# Designing a minibinder against TraR

The target is the conjugal transfer protein TraR from Chromatiales.

Target sequence: MTILHPHPNLQKLELEHRQLEQHILWSLQHSSNTDDGKLYHLLLQIPPQLWPESLSRYCPSFVATARHRLEKVQAAISQIKLGIYGVCADCEAQIEAERLACDPATQRCKVCAAKAQDIPPELPF

Starting binder sequence: MNKRMLRKLRKELRKLKKKSTKAYKRLKKIFEKVEDIVENDEDADEDDFISLLTFFRRLLKRFFRRHR

Predicted starting complex, target first:
């Protein structure tokens, strides 16, 4: 069972997830744009785990950073539950401990992160 | 619903085998962990299932884009 040895970063990631949910909803609710209001009501009806997909078709610029961050945080939480947290998404090497300490949602080791800067990413990691 | 989604993901994973045996073997190991939790973990709830299934679907899409 994945809970027997919970990673210390799990609480940080879950807290950030809740903060991102609140930020996205607040920003949409208080926008004067009617399409943002429609998106607000849509997101209230679906699980937050599915929000990145809903935001891929229409995402106001003020939400875009939060959308990308939400996907990284969700990936990190899932990786903890699967017992693969800290494994580089691209090469399977262990992500450096200092990178994970700096950002618990880090998805790439130092080498693969440098390579991604030279090529536009297909996914927001 | 979860069993139907697992079957769909398994089919998409097999399509990856035709594009890259290395990527397929890597993702198959992860998929087996997802299957085990979704099918056998008495302590996991629906939110865990949604999160894990969505994570794997996104991972598949990432690898398909790379091997197009």
């Amino acid at each position: 069972m994945t809970i027997l040895h919970p990673h210390p970063n799990l609480q940080k990631l879950e807290l950030e997830h809740r903060q991102l949910e609140q930020h996205i909803l607040w920003s949409l609710q208080h926008s004067s744009n009617t399409d943002d209001g429609k998106l607000y009501h849509l997101l209230l009806q679906i699980p937050p785990q599915l929000w990145p997909e809903s935001l891929s078709r229409y995402c106001p610029s003020f939400v875009a950073t939060a959308r990308h961050r939400l996907e990284k945080v969700q990936a990190a939480i899932s990786q903890i539950k699967l017992g693969i947290y800290g494994v580089c998404a691209d090469c399977e090497a262990q992500i450096e401990a200092e990178r994970l300490a700096c950002d618990p949602a880090t998805q790439r080791c130092k080498v693969c992160a440098a390579k991604a800067q030279d090529i536009p990413p297909e996914l927001p990691f | 619903m979860n069993k139907r989604m697992l079957r769909k993901l398994r089919k998409e994973l097999r399509k990856l085998k035709k594009k890259s045996t290395k990527a397929y073997k890597r993702l198959k190991k992860i998929f087996e962990k997802v299957e085990d939790i979704v099918e056998n973990d008495e302590d996991a709830d629906e939110d865990d299932f949604i999160s894990l299934l969505t994570f794997f679907r996104r991972l598949l899409k990432r690898f398909f884009r790379r091997h197009r």

All structures and binding effects here are computed, not measured.

## The binder's third helix against the target's helices

Trial 1 swaps the binder's V to S at position 34, F to H at position 55 and R to N at position 66. The set is predicted to be very harmful. In the starting design, V34 rests on target L82, F55 covers target A75, S78, Q79, L82 and I84, and R66 pairs with target D90. The variant cannot be placed reliably, perhaps because polar side chains suit that greasy patch poorly. The starting design remains the template, meaning the best design so far, on which each trial is built.

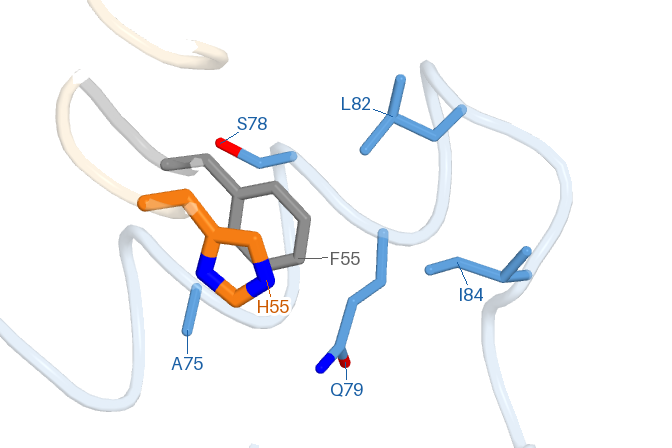
F to H at position 55 beside target A75, S78, Q79, L82 and I84, with the old side chain gray, the new one orange and target residues blue. Here and below, any dashes link polar atoms that lie close in one sampled model; the discussion ignores those that don't recur across predictions.

Trial 2 makes D to A at position 43, A to P at position 44, F to P at position 55 and R to Q at position 57, and is predicted to be harmful. P55 no longer reaches target L82 or I84, Q57 drops the salt bridge to target E53, and the binder shifts. Proline also lacks a backbone NH, so it may distort the third helix.

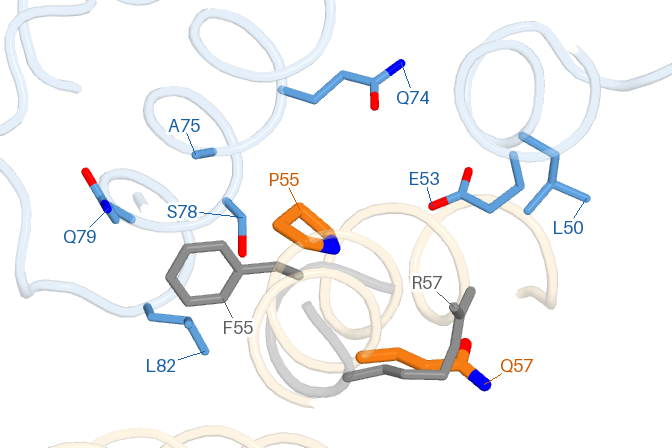
F to P at position 55 and R to Q at position 57, near target E53, Q74, A75, S78 and L82.

In trial 3, I to V at position 50, L to Y at position 52 and R to L at position 66 are together predicted to be harmful. The shorter valine keeps target L50 but loses P47 and Q49. Y52 lies against target K81 and L82 instead of S78 and L82, and L66 only grazes target D90. Any of these changes could contribute.

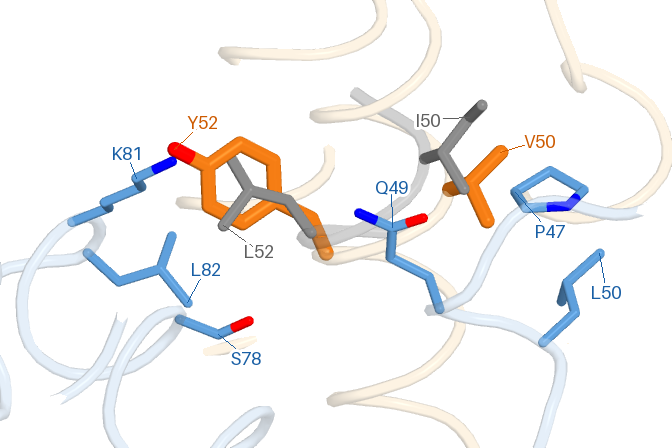
L to Y at position 52 and I to V at position 50, with target P47, Q49, L50, S78, K81 and L82.

Trial 4 combines D to N at position 43, D to K at position 48, S to A at position 51 and R to L at position 58. It is predicted to be severely harmful, with no dependable binding mode. K48 replaces the acid that paired with target K81 by a like charge. Leucine cannot reproduce R58's salt bridge to target E53 or its hydrogen bonds to target Q74 and the Q49 backbone. Lost polar pairing is a likely cause.

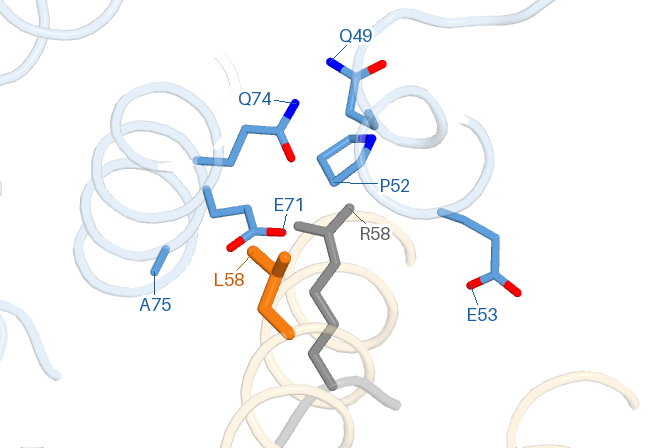
R to L at position 58 among target Q49, P52, E53, E71 and Q74.

Trial 5 brings R to E at position 58 and R to W at positions 62 and 66, a combination predicted to be strongly harmful. E58 sits near target E53, turning attraction into repulsion. In a shifted pose, both tryptophans contact target A89 and Q107, and W66 hydrogen-bonds to target D90, but the salt bridges to D90 are gone. The added bulk apparently fails to make up for the lost charge pairing.

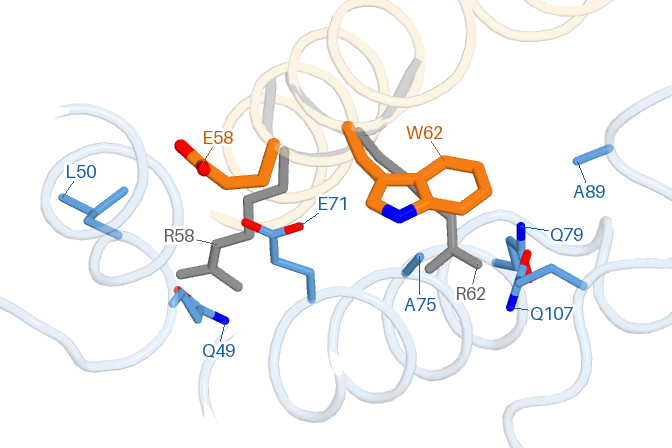
R to W at position 62 and R to E at position 58 near target L50, E71, A89 and Q107, with the old binder laid onto the new pose.

## The target's I84 to E92 loop and the neighbouring helix

Trial 6 swaps R to L at position 26, D to S at position 43, R to E at position 57 and R to V at position 65. This is predicted to be harmful. L26 still touches target E92 but gives up arginine's salt bridge to it and the hydrogen bonds to the backbone of target C88, A89 and D90. E57 loses target E53. New hydrogen bonds from S43 to target M1 and T2 seem insufficient compensation.

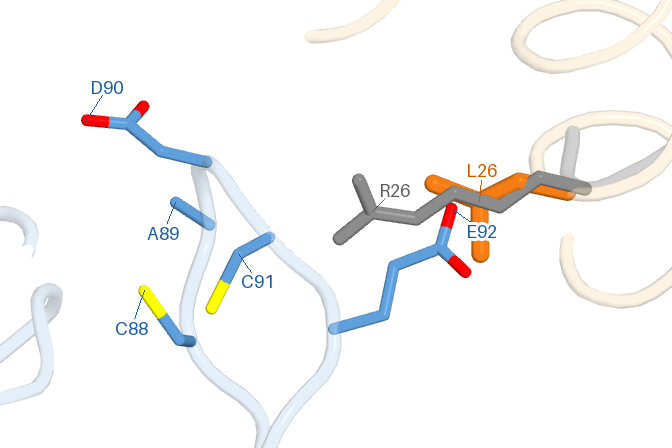
R to L at position 26 beside target C88, A89, D90 and E92.

Trial 7 makes K to R at position 29, A to F at position 44 and S to M at position 51, and is predicted to be helpful. These positions previously had little or no target contact. Now R29 forms a salt bridge with target E92, F44 leans on target K81, and the flexible M51 reaches target Q49, Q74 and I77. Engaging idle positions plausibly explains the gain, though no single swap can be credited. All three carry forward into the new template.

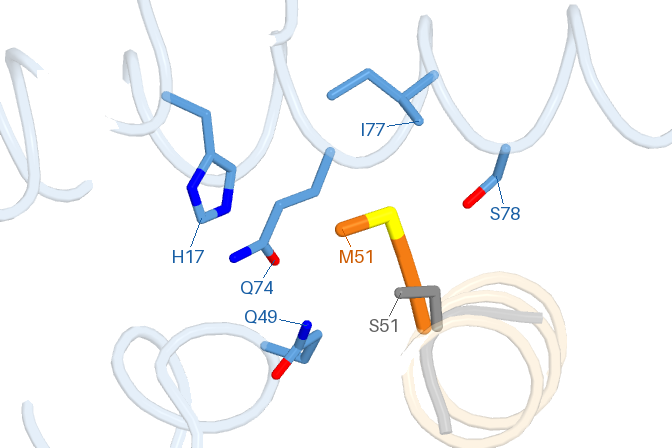
S to M at position 51 with target H17, Q49, Q74, I77 and S78.

For trial 8, the swaps are K to W at position 33, D to Q at position 48, L to G at position 52 and R to K at position 65. The effect is predicted to be very harmful. Q48 loses the salt bridge to target K81, while G52 has no side chain to cover target L82 and may loosen its own helix. W33 settles on target K81 and L82, but binder positions 30 and 33 both leave target I84.

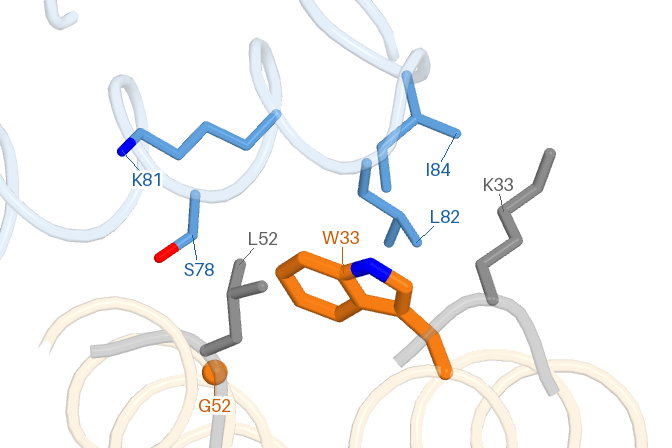
K to W at position 33 and L to G at position 52, with target S78, K81, L82 and I84.

Trial 9, with M to L at position 51, F to M at position 55 and R to F at position 58, is predicted to be highly harmful. L51 and M55 cover much the same surface as their predecessors. F58, however, lies against target E71, K72, A75 and Q107 without arginine's polar links to target Q49, E53, E71 and Q74. That makes position 58 the leading suspect, although it is not tested alone.

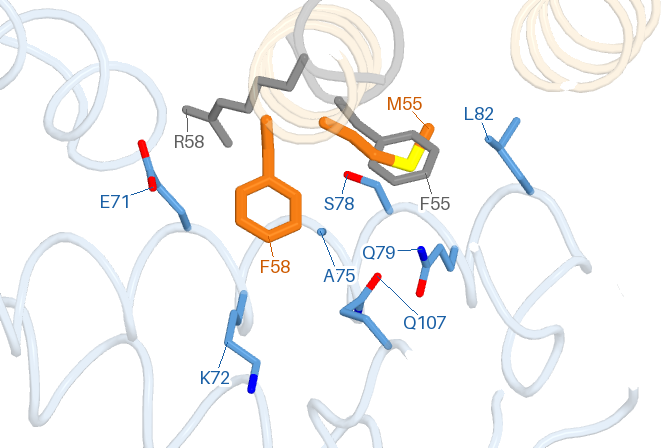
R to F at position 58 and F to M at position 55, near target E71, K72, A75, L82 and Q107.

Trial 10 introduces I to V at position 30, F to Q at position 44, D to P at position 47 and R to K at position 65. These are predicted to be harmful. V30 still meets target I84, but Q44 lets go of target K81. Nearby, binder D48 fits less closely against K81 and binder I50 loses target Q49, suggesting that the start of the third helix is less well seated.

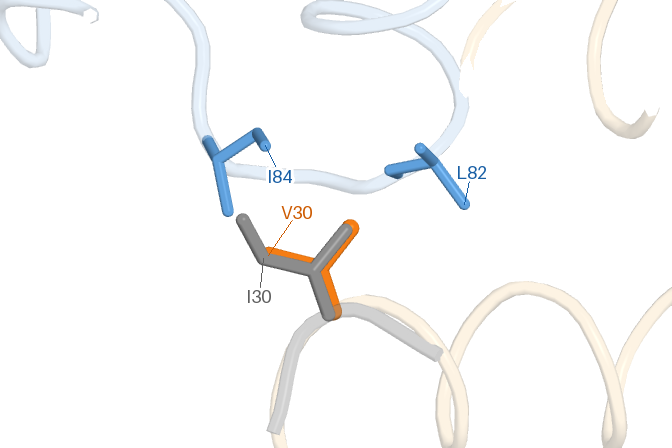
I to V at position 30 beside target L82 and I84.

In trial 11, F to E at position 44, T to S at position 54 and R to F at position 58 are predicted to be very harmful as a group. E44 gains a salt bridge to target K81, but S54 loses target L50, and F58 merely brushes target L123. A new ion pair in the loop appears a poor trade for R58's network.

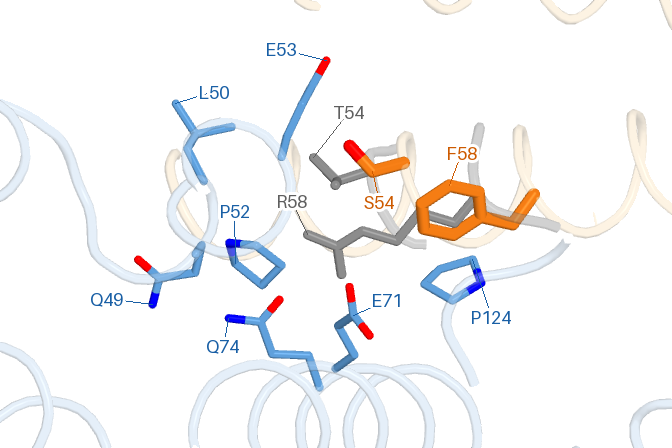
R to F at position 58 and T to S at position 54, with target Q49, L50, E53, E71 and Q74.

Trial 12 combines R to F at position 26, D to G at position 41, I to L at position 50 and R to M at position 66. The set is predicted to be helpful. F26 exchanges arginine's polar bonds for a ring laid across target V87, A89 and E92. M66 rests on target D90, which R66 hardly reaches in the template. Binder L50 keeps isoleucine's partners, and G41 stays off the target.

Elsewhere, binder I37 gains target L82, binder L59 gains target A89, and binder D47 forms a backbone hydrogen bond with target Q49. Broader packing may outweigh the lost polar bonds, including R58's bridge to target E71. All four swaps enter the template.

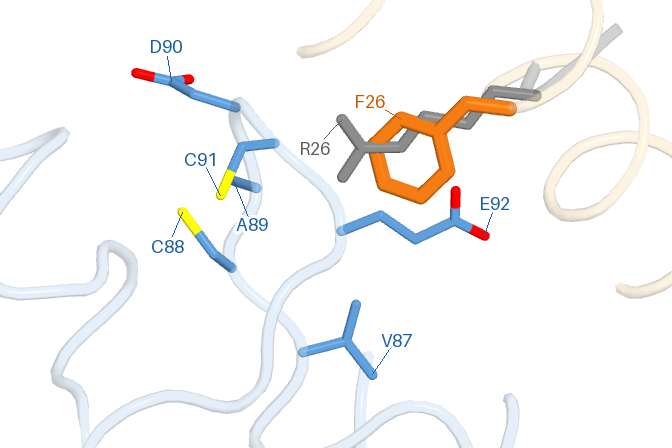
R to F at position 26 with target V87, A89, D90 and E92.

## The target's P47 to L50 patch and D90

Trial 13 swaps K to E at position 33, D to E at position 47 and L to E at position 50, and is predicted to be severely harmful. In the template, K33 lies along target I84 and binder L50 covers target P47, Q49 and L50. Burying carboxylates on these largely nonpolar surfaces would probably be costly, but the variant yields no trustworthy complex to inspect.

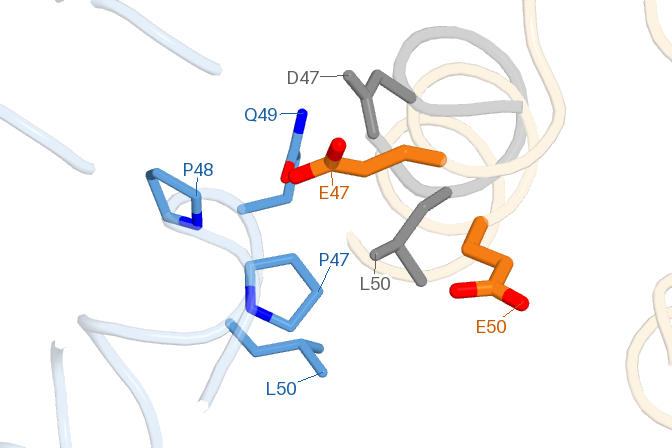
L to E at position 50 and D to E at position 47 near target P47, Q49 and L50, with the variant laid onto the earlier design's pose.

Trial 14 makes I to Y at position 30, R to I at position 62 and M to L at position 66. The result is predicted to be strongly harmful. Y30 keeps target I84 and adds a hydrogen bond to target E92, and L66 still touches target D90. I62, though, cannot form a salt bridge with D90. The binder shifts, taking F26 off target V87 and E92, so either the lost charge or the bulkier tyrosine may be unseating it.

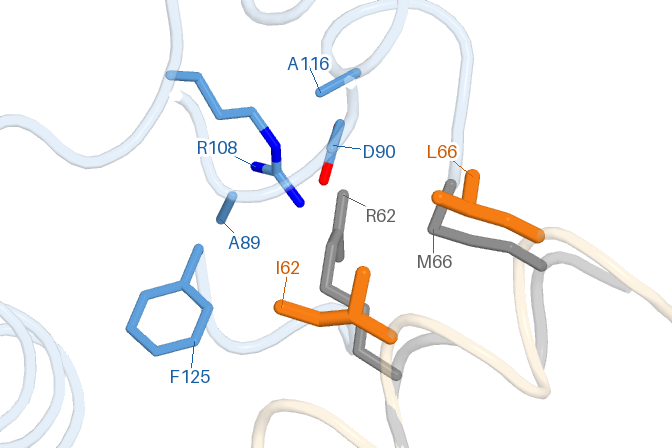
R to I at position 62 and M to L at position 66, with target A89, D90, R108 and F125.

Trial 15 tries F to L at position 26, D to L at position 47, L to E at position 50 and R to K at position 62, which together are predicted to be very harmful. K62 preserves the bridge to target D90, so the cause may lie elsewhere. L26 loses target A89, and E50 all but leaves target P47, Q49 and L50. L47 takes over that patch, but binder V34 and I37 come away from target L82.

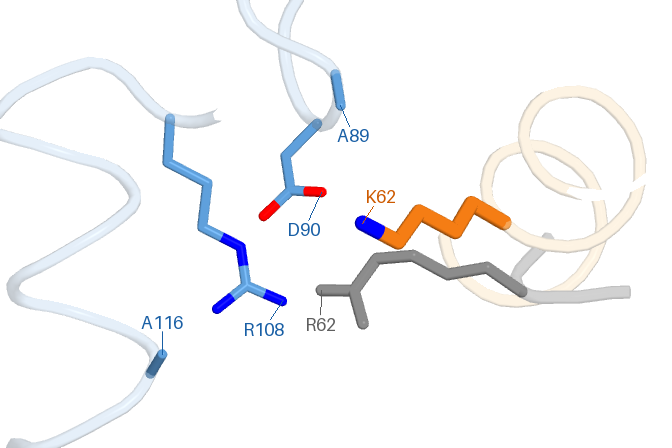
R to K at position 62 beside target A89, D90, R108 and A116.

In trial 16, the swaps are D to R at position 47, L to F at position 50 and R to N at position 62. They are predicted to be highly harmful. F50 reaches only target L50, leaving target P47 and Q49 to R47, and N62 holds target D90 by a hydrogen bond instead of a salt bridge. The pose moves, and the second helix loses contacts at target L82, I84 and E92. Shape may matter at position 50 as well as hydrophobicity.

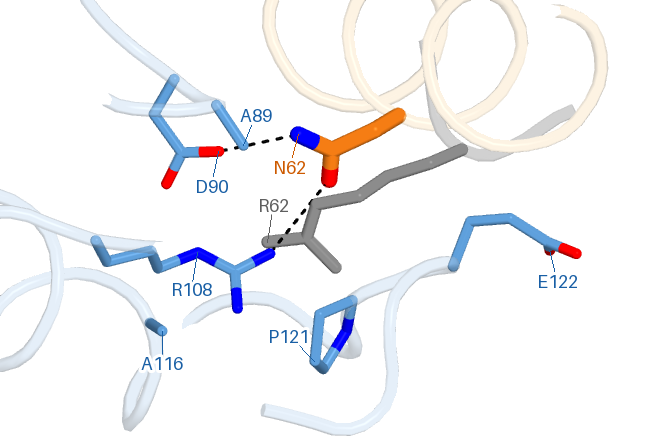
R to N at position 62 near target A89, D90 and R108.

## Around the target's E92 and L82

Trial 17 brings F to R at position 26, R to Y at position 29, R to H at position 58 and R to Q at position 62. It is predicted to be severely harmful, and no reliable placement emerges. The arginines that paired with target E92, E53 and D90 all go at once. Restoring the original R26 apparently cannot cover for them.

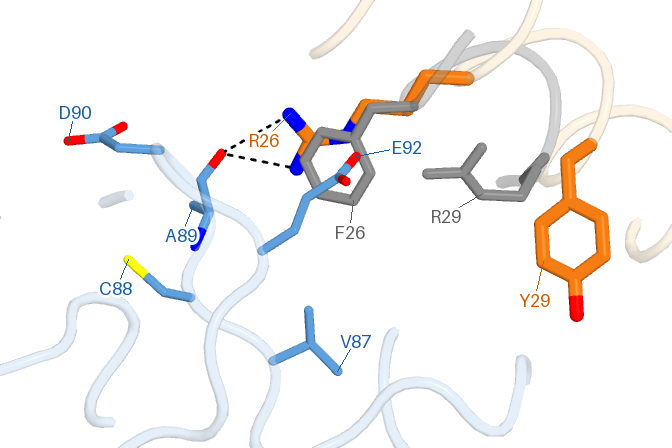
F to R at position 26 and R to Y at position 29, with target V87, A89, D90 and E92.

Trial 18 swaps R to K at position 29, D to S at position 47, L to V at position 52 and F to H at position 63, a set predicted to be very harmful. K29 retains the bridge to target E92. However, S47 loses the hydrogen bond with target Q49, V52 loses target S78, and H63 abandons target A89 and D90. Binder R58 also parts from target E53, so the damage may be cumulative.

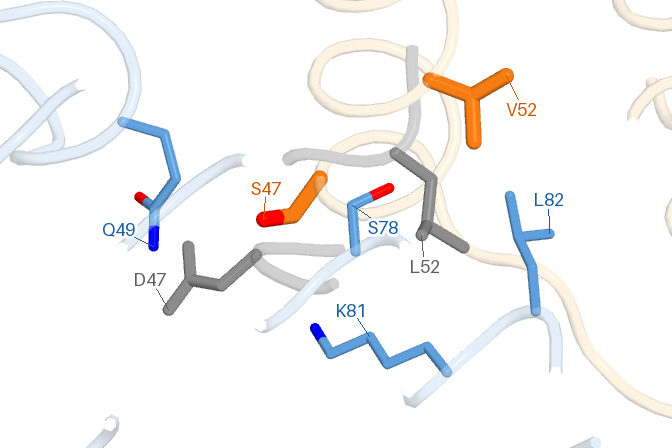
L to V at position 52 and D to S at position 47, with target Q49, S78, K81 and L82.

Trial 19 makes F to Q at position 44, L to N at position 50 and L to T at position 52. This is predicted to be strongly harmful. Q44 leaves target K81, N50 leaves target P47, Q49 and L50, and T52 keeps target L82 but not S78. Each swap trades a hydrophobic side chain for a polar one, and lost packing is the simplest reading.

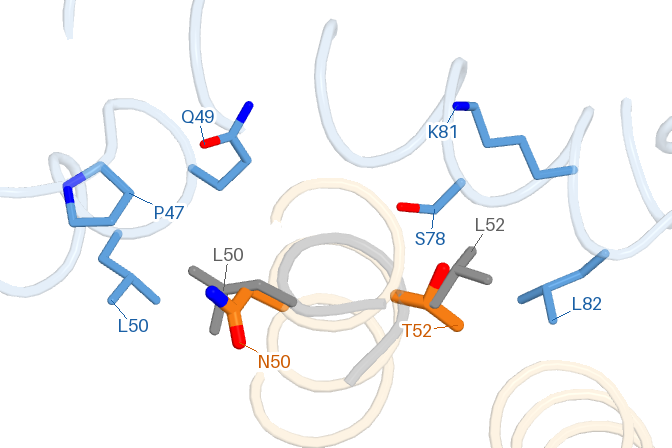
L to T at position 52 and L to N at position 50, with target P47, Q49, L50, S78 and L82.

## The whole interface

The best design overall is the template from trial 12, which also carries the swaps of trial 7. It is predicted to bind better than the starting design, and its interface is modelled with confidence.

Final binder sequence: MNKRMLRKLRKELRKLKKKSTKAYKFLKRIFEKVEDIVENGEDFDEDDFLMLLTFFRRLLKRFFRMHR

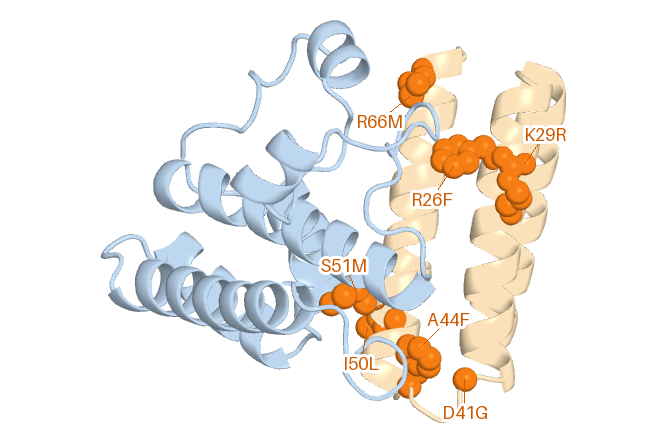
The final complex, with the target pale blue, the binder pale orange and side chains that differ from the start as orange spheres.

Because every trial bundles several swaps, preferences at single positions are inferences. The predictions favor broad hydrophobic coverage. On the binder's third helix, that means leucine or isoleucine at 50 for target P47, Q49 and L50, methionine at 51 reaching target I77, and L52 and F55 over target S78 and L82. Binder I30, V34 and I37 cover target L82 and I84, while F44 rests on target K81. Binder F26, L59, F63 and M66 line the target's loop from V87 to E92.

Around that packing, the predictions favor matched charges: arginine at 58 for target E53, Q74 and the Q49 backbone, a positive side chain at 62 for target D90, R29 for target E92, R57 for target E53, and an acid at 48 for target K81. Every variant that replaces R58 or R62 is predicted to fare far worse, so both are best kept. The predictions also argue against polar or acidic residues at 44 and 50, smaller side chains at 52, and giving up the phenylalanine at 55.